# Mutating a minibinder against a HEAT repeat protein

The target was a HEAT repeat domain-containing protein from Actinomycetota, or possibly one domain of it.

Target sequence: MMLGLERRRLIRALVDGDEAERWAAAQALSGRSDRRTVRSVERILEDGGEDAPRAAAAYVLGFSGEIDAAALLARTLADREESVVVRAYAAEALGHLLQYETVLAEVRAAIRGGLRDPAAEVRFWSAFAAGVLGLQETHPHLVHLADTDGNEIAGWWTVAEEAEWALRVLNGEEDPPLPQRA

The binder was a helical miniprotein of 69 residues.

Starting sequence: MFTKKEKDEALARRYQRLADAADQFDDEAYERVLREAHSAYVRLVKNGAPDEIIAILEDVIDRLEEARR

Co-folded model of the target and the binder:
């Protein structure tokens, strides 16, 4: 169990820290299922603060094991007034949070919408989530993305390549190879 | 229809493949992968994953931290 003073220090670093301090705090907070910690992190994402703390909050929720956070992450992903970086982290977080769970209709709808998001980063991470969560209804749109969406995510690969990876997972490949960059 | 063990193993192997491809990442993507490997490790330990699966993530973390210097 995390001590209350240490929890408060990590939450403060998540909100007010520089980039390195924030992500170190996010890593330290991840894997926590303590209700108080998760609720504090949810408030960061719900409040209208800066994008960087809110993206880190989404990350923490994705690794928290607290499936009740899925509704907030889905609303975040679906909110077109929300920044691209926060929407993209919410999409990825859903993939991590719900791997072992029944995926409720609101979450499924948010991920389907994310596959059509105007931002390539959101489409990329929504394809990840669709694959790892086994969302078979997304198969036709993933085929479309795999055929058409050559947008590269900086430091990664293209949306099309991630969609192809997701399709292989949906088709029953447990551990598909990752794309290689030329 | 993956079992819990199969999902745990797939998660660990995804990070193993990311670590194998680490030379293609820029600094930000590299740190993201390392951070995620740490968080996944903690989750698998808490979820009681088999030692051999946890060992995959331990190796991933060691490799990524060593290469970072």

The site on the target combined helical residues, including Y59, F63, E92, W125, F128 and W165, with loops bearing Y100, W156, W157 and the stretch from D175 to R181. All structures and binding outcomes described here were computed, not measured. Each mutant was built from and compared with the template, the best design up to that point.

## R14Y

R14Y was predicted to bind better. In the binder's first helix, arginine had lain against target F128 and W165 and formed a salt bridge with E162. Tyrosine gave up the bridge but kept the aromatic neighbors and added L178, suggesting that a ring suited this nonpolar patch. The mutant became the template.

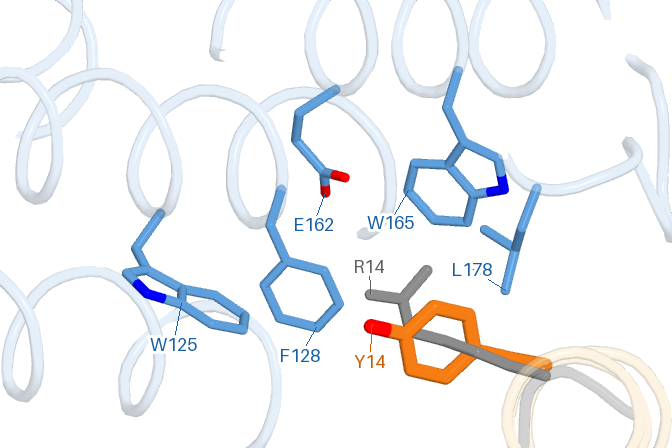
R14Y near target F128, E162, W165 and L178, with the old side chain gray, the new one orange and target residues blue. These views use one predicted model apiece and draw its polar contacts as dashes; a bond that most other predictions lack is treated as absent in the text.

## R17Q+A40V

Predicted affinity fell sharply with R17Q+A40V, which was discarded. Binder R17 had made a salt bridge with target D175, while A40, in the second helix, had only grazed F63. The mutant could not be placed reliably on the target, so either the missing charge or the added bulk might have been responsible.

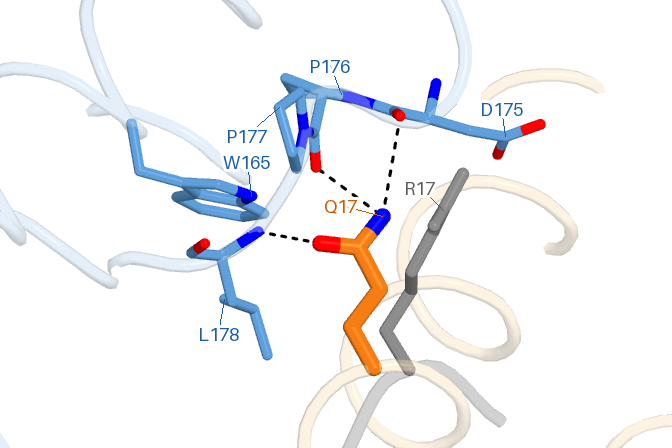
R17Q beside target D175, P176, P177 and L178.

## Y14R+L18I+V33A

Y14R+L18I+V33A brought a large predicted loss and was dropped. Restoring arginine undid the earlier gain and probably contributed. In addition, binder residue 18 exchanged target L178 for W156 and W157, while alanine at 33 lacked valine's steady contact with W156.

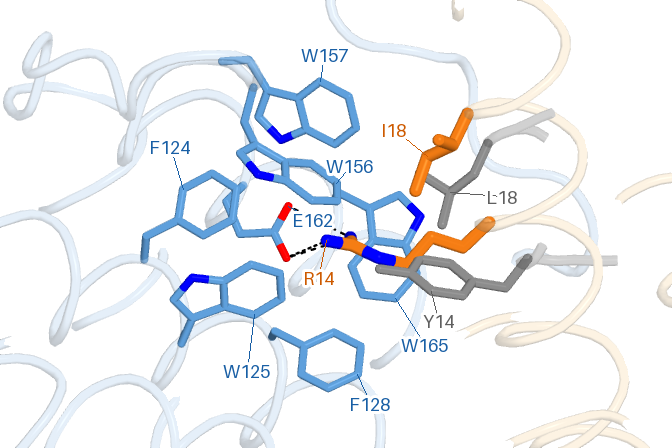
Y14R and L18I among target F128, W156, W157, E162 and W165.

## A10Q

A10Q was predicted to be harmless but no help, and the template stayed. Alanine in the first helix had brushed target E174. The longer glutamine also approached V169 and E173, but just as lightly, as expected at the edge of an interface.

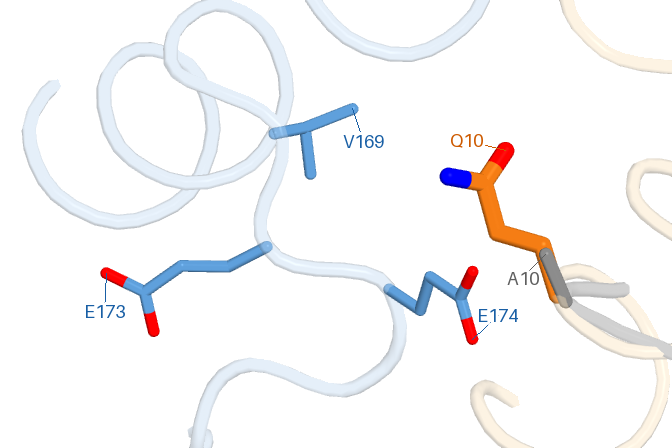
A10Q near target V169, E173 and E174.

## F2K+A21N

The modelled interaction got stronger with F2K+A21N, and both mutations were kept. Neither residue at the binder's N-terminal position 2 held the target steadily. At 21, in the first helix, asparagine's amide formed a hydrogen bond to target Q180 where alanine had made no lasting contact. That was a plausible source of the gain, though neither mutation was tested alone.

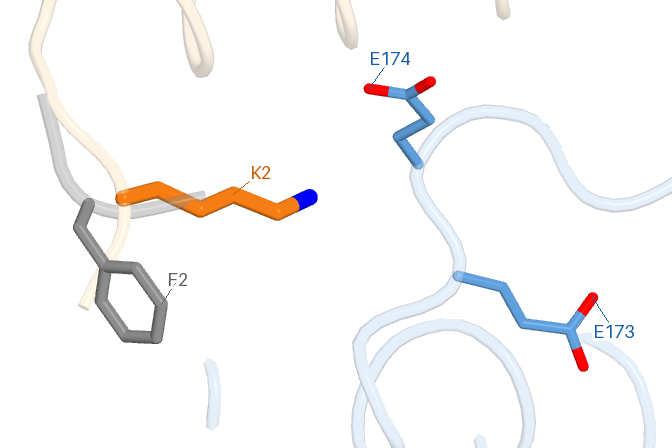
F2K near target E173 and E174.

## D26E+S39D

D26E+S39D was predicted to be harmful and was rejected. The longer acid in the binder's loop gained a salt bridge with target R181. In the second helix, aspartate kept serine's hydrogen bonds to target S30 and Y59, but nearby binder residues E36 and H38 lost interactions. A charge pressed against target Y59 and F63 may have been costly to strip of water.

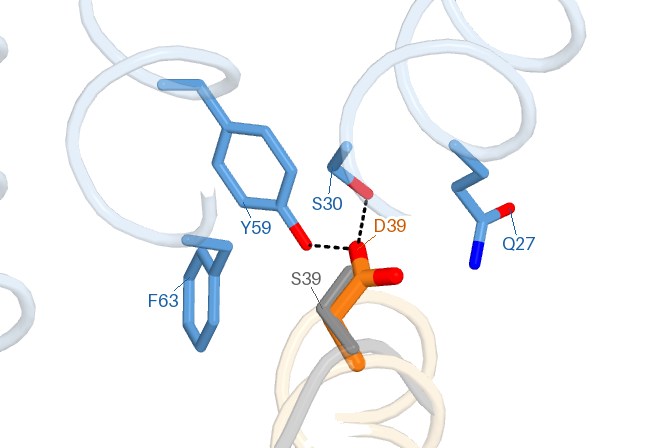
S39D beside target Q27, S30, Y59 and F63.

## R17Q+R43M+D62A

R17Q+R43M+D62A gave a predicted gain and became the template. Glutamine traded the salt bridge with target D175 for hydrogen bonds to the backbone of P176 and L178. In the second helix, methionine replaced arginine's bonds to the target's H96 and L97 backbone with packing against F63 and S64. Binder position 62, in the third helix, made no steady contact either way.

Credit could not be divided, but R17Q was evidently tolerated here, which cast suspicion on A40V in the earlier pair.

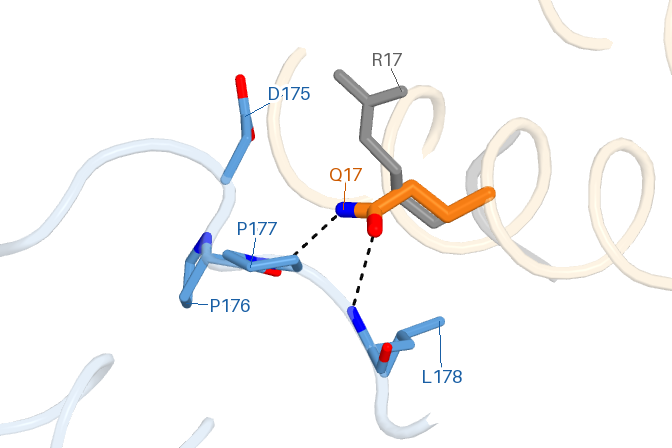
R17Q alongside target D175, P176, P177 and L178.

## A29Y+S39K+A40I

A29Y+S39K+A40I was predicted to bind far worse and was set aside. No dependable binding arrangement emerged. All were enlargements in the second helix: A29 had rested against target G155 and W156, S39 against Y59 and F63, and A40 near F63. Crowding was a reasonable inference, especially as both mutants with a branched residue at 40 had lost a defined pose.

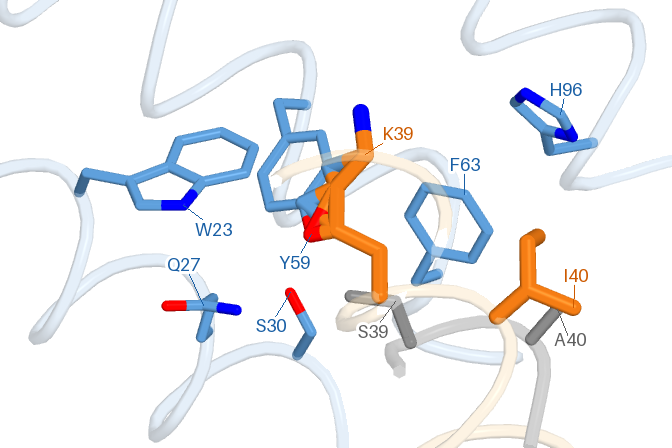
S39K and A40I near target S30, Y59, F63 and H96.

## R13K

Predicted affinity was essentially unchanged by R13K, so arginine stayed. Lysine lay against target D175 as arginine had, and either long, positive side chain seemed adequate at this first-helix position.

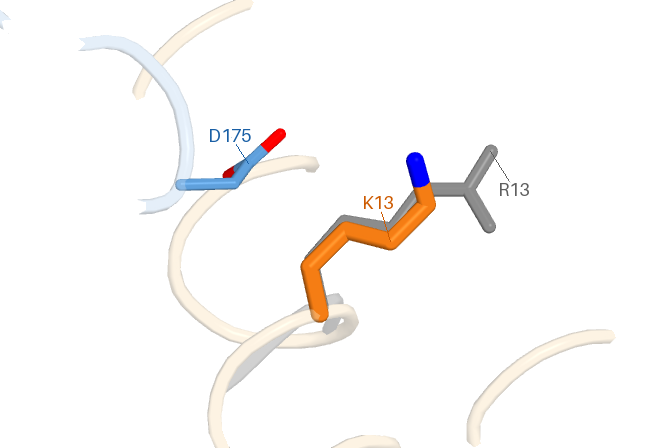
R13K next to target D175.

## Q17H+D26P+S39D

With Q17H+D26P+S39D, the modelled interaction became much weaker, and the template was retained. Histidine gained a hydrogen bond to target D175 but lost the one to the L178 backbone, and aspartate at 39 lacked serine's bond to S30. Proline may have constrained the binder's loop. The binder shifted as a whole, separating its L18 from target L178 and its F25 from W156, so no single cause stood out.

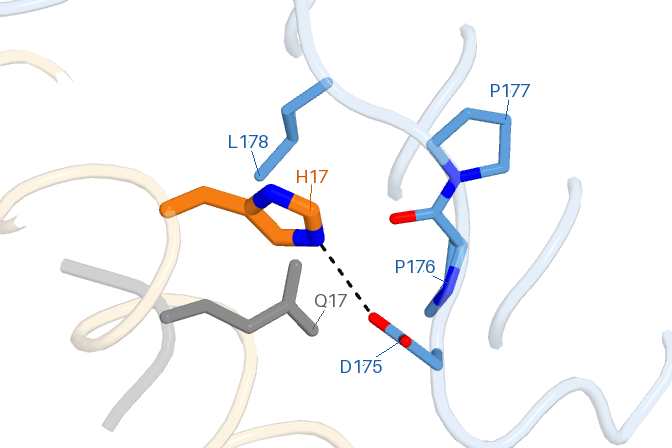
Q17H beside target D175, P176, P177 and L178.

## R32E+K46G

R32E+K46G produced a predicted loss and was not kept. In the second helix, R32 had formed a salt bridge with target E92 while lying against Y89 and W125. Glutamate lost these contacts and placed like charges close together. Glycine, a poor helix former, removed lysine's hydrogen bonds to target G31 and S33. Either mutation could have explained the result.

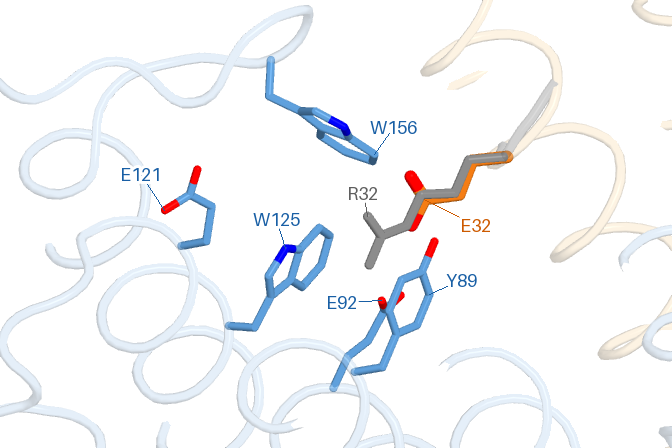
R32E near target Y89, E92 and W125.

## Y14V+E36L

Y14V+E36L was predicted to be neutral, leaving the template in place. Valine only skimmed target W165 and L178 and no longer reached F128. In the second helix, leucine kept glutamate's contacts with target Y59 and F63, added H96 and removed a negative charge near E92. A loss at 14 and a gain at 36 may have cancelled, although both could have mattered little.

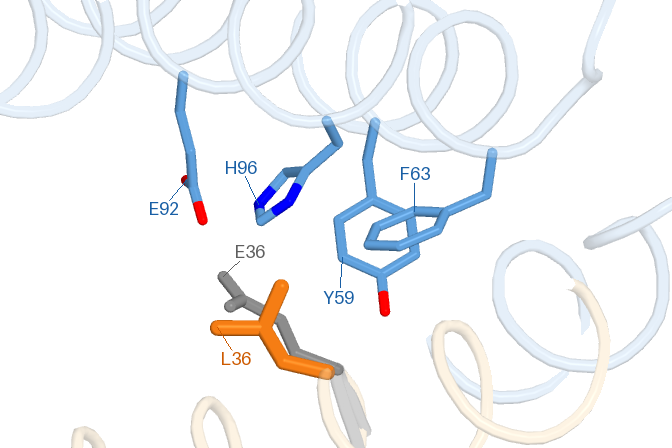
E36L among target Y59, F63, E92 and H96.

## L18W

Predicted affinity fell with L18W, so leucine stayed. Tryptophan retained target L178 and also reached W156 and W157, but other binder residues lost their partners: Y14 left F128, F25 left W156 and A29 left G155. The large ring apparently made its contacts at the expense of the surrounding fit.

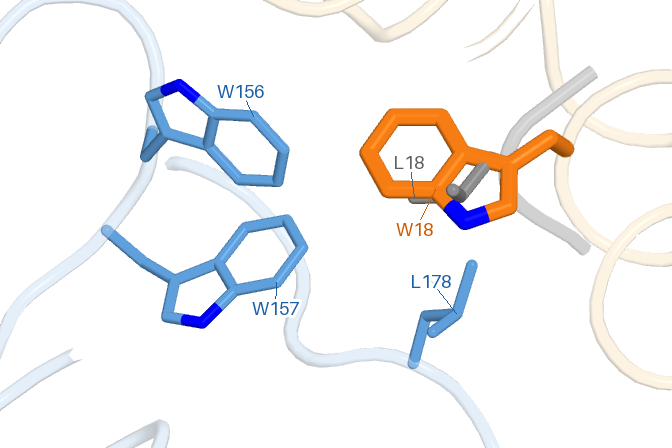
L18W beside target W156, W157 and L178.

## Q24F

Q24F made no clear difference to predicted binding and was not adopted. At the end of the first helix, phenylalanine spread over target W156, W157 and P179 to R181. Its backbone still bonded to R181, but glutamine's hydrogen bond to that residue's backbone was gone. The new packing perhaps only repaid the lost polar contact.

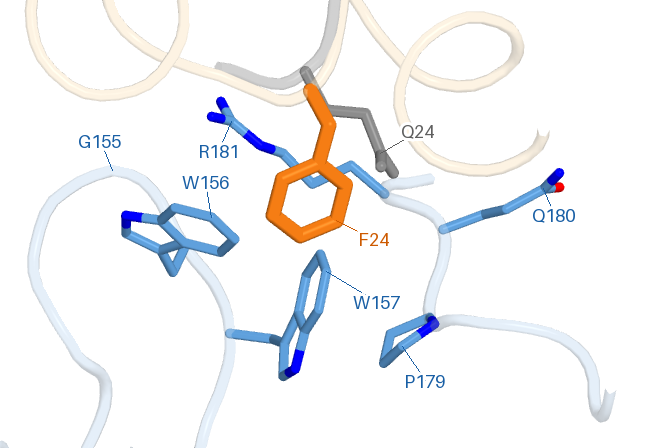
Q24F among target W156, W157, P179, Q180 and R181.

## R13Y+R35M

R13Y+R35M was predicted to bind worse and was discarded. Tyrosine still touched target D175, and methionine preserved arginine's second-helix contacts with W23, Q27 and Y59, so the local contacts did not explain the loss. Removing positive charge near an acidic target may have mattered, as may the departure of binder M43 from target F63 and S64.

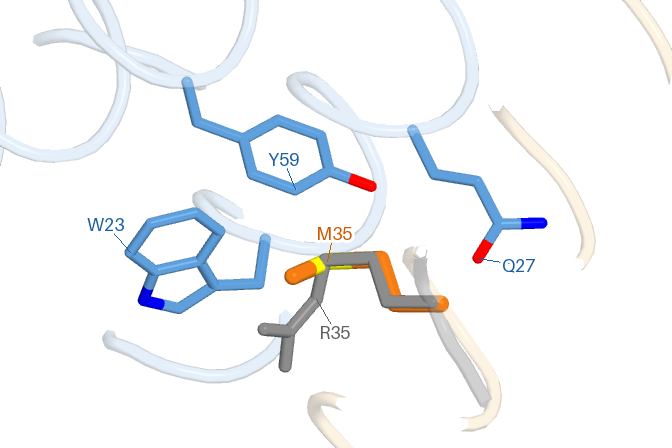
R35M against target W23, Q27 and Y59.

## The resulting design

The best design carried F2K+R14Y+R17Q+A21N+R43M+D62A. It was predicted to bind far better than the start, with a confidently modelled interface, although the bond from binder N21 to target Q180 did not persist in that model.

Final sequence: MKTKKEKDEALARYYQQLADNADQFDDEAYERVLREAHSAYVMLVKNGAPDEIIAILEDVIARLEEARR

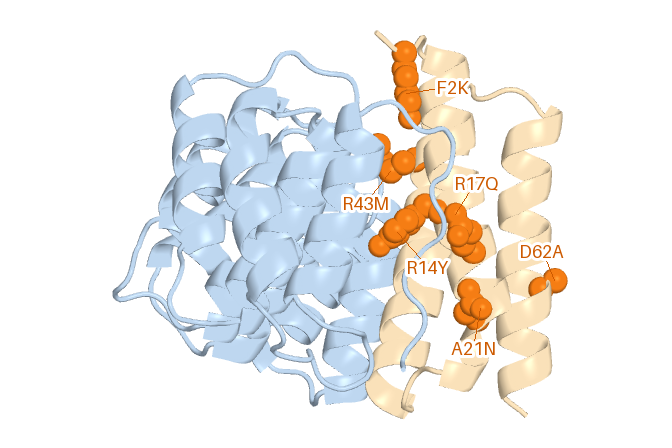
The final complex, with the target pale blue, the binder pale orange and side chains that differ from the start as orange spheres.

## What the predictions favored

In the binder's first helix, the predictions favored tyrosine over arginine at 14, facing target F128, W165 and L178; this was the only gain traced to a single mutation. They supported leucine at 18 and, less directly, glutamine at 17 to pair with the target's loop backbone. Arginine or lysine served at 13, and positions 10 and 24 tolerated the larger residues tried. Binder K7 and D8 engaged target Y100, while F25 and V33 met W156, though their individual worth was not established.

In the second helix, mutants with several changes pointed to arginine at 32 opposite target E92, arginine at 35 against W23 and Y59, methionine at 43 against F63, and a hydrogen-bonding lysine at 46. Small residues appeared safest at 29, 39 and 40.

The predictions argued against tryptophan at 18 and, more tentatively, against charge at 39, branching at 40 and an acid at 32. Added contacts offered no predicted benefit when they displaced a neighbor's existing fit.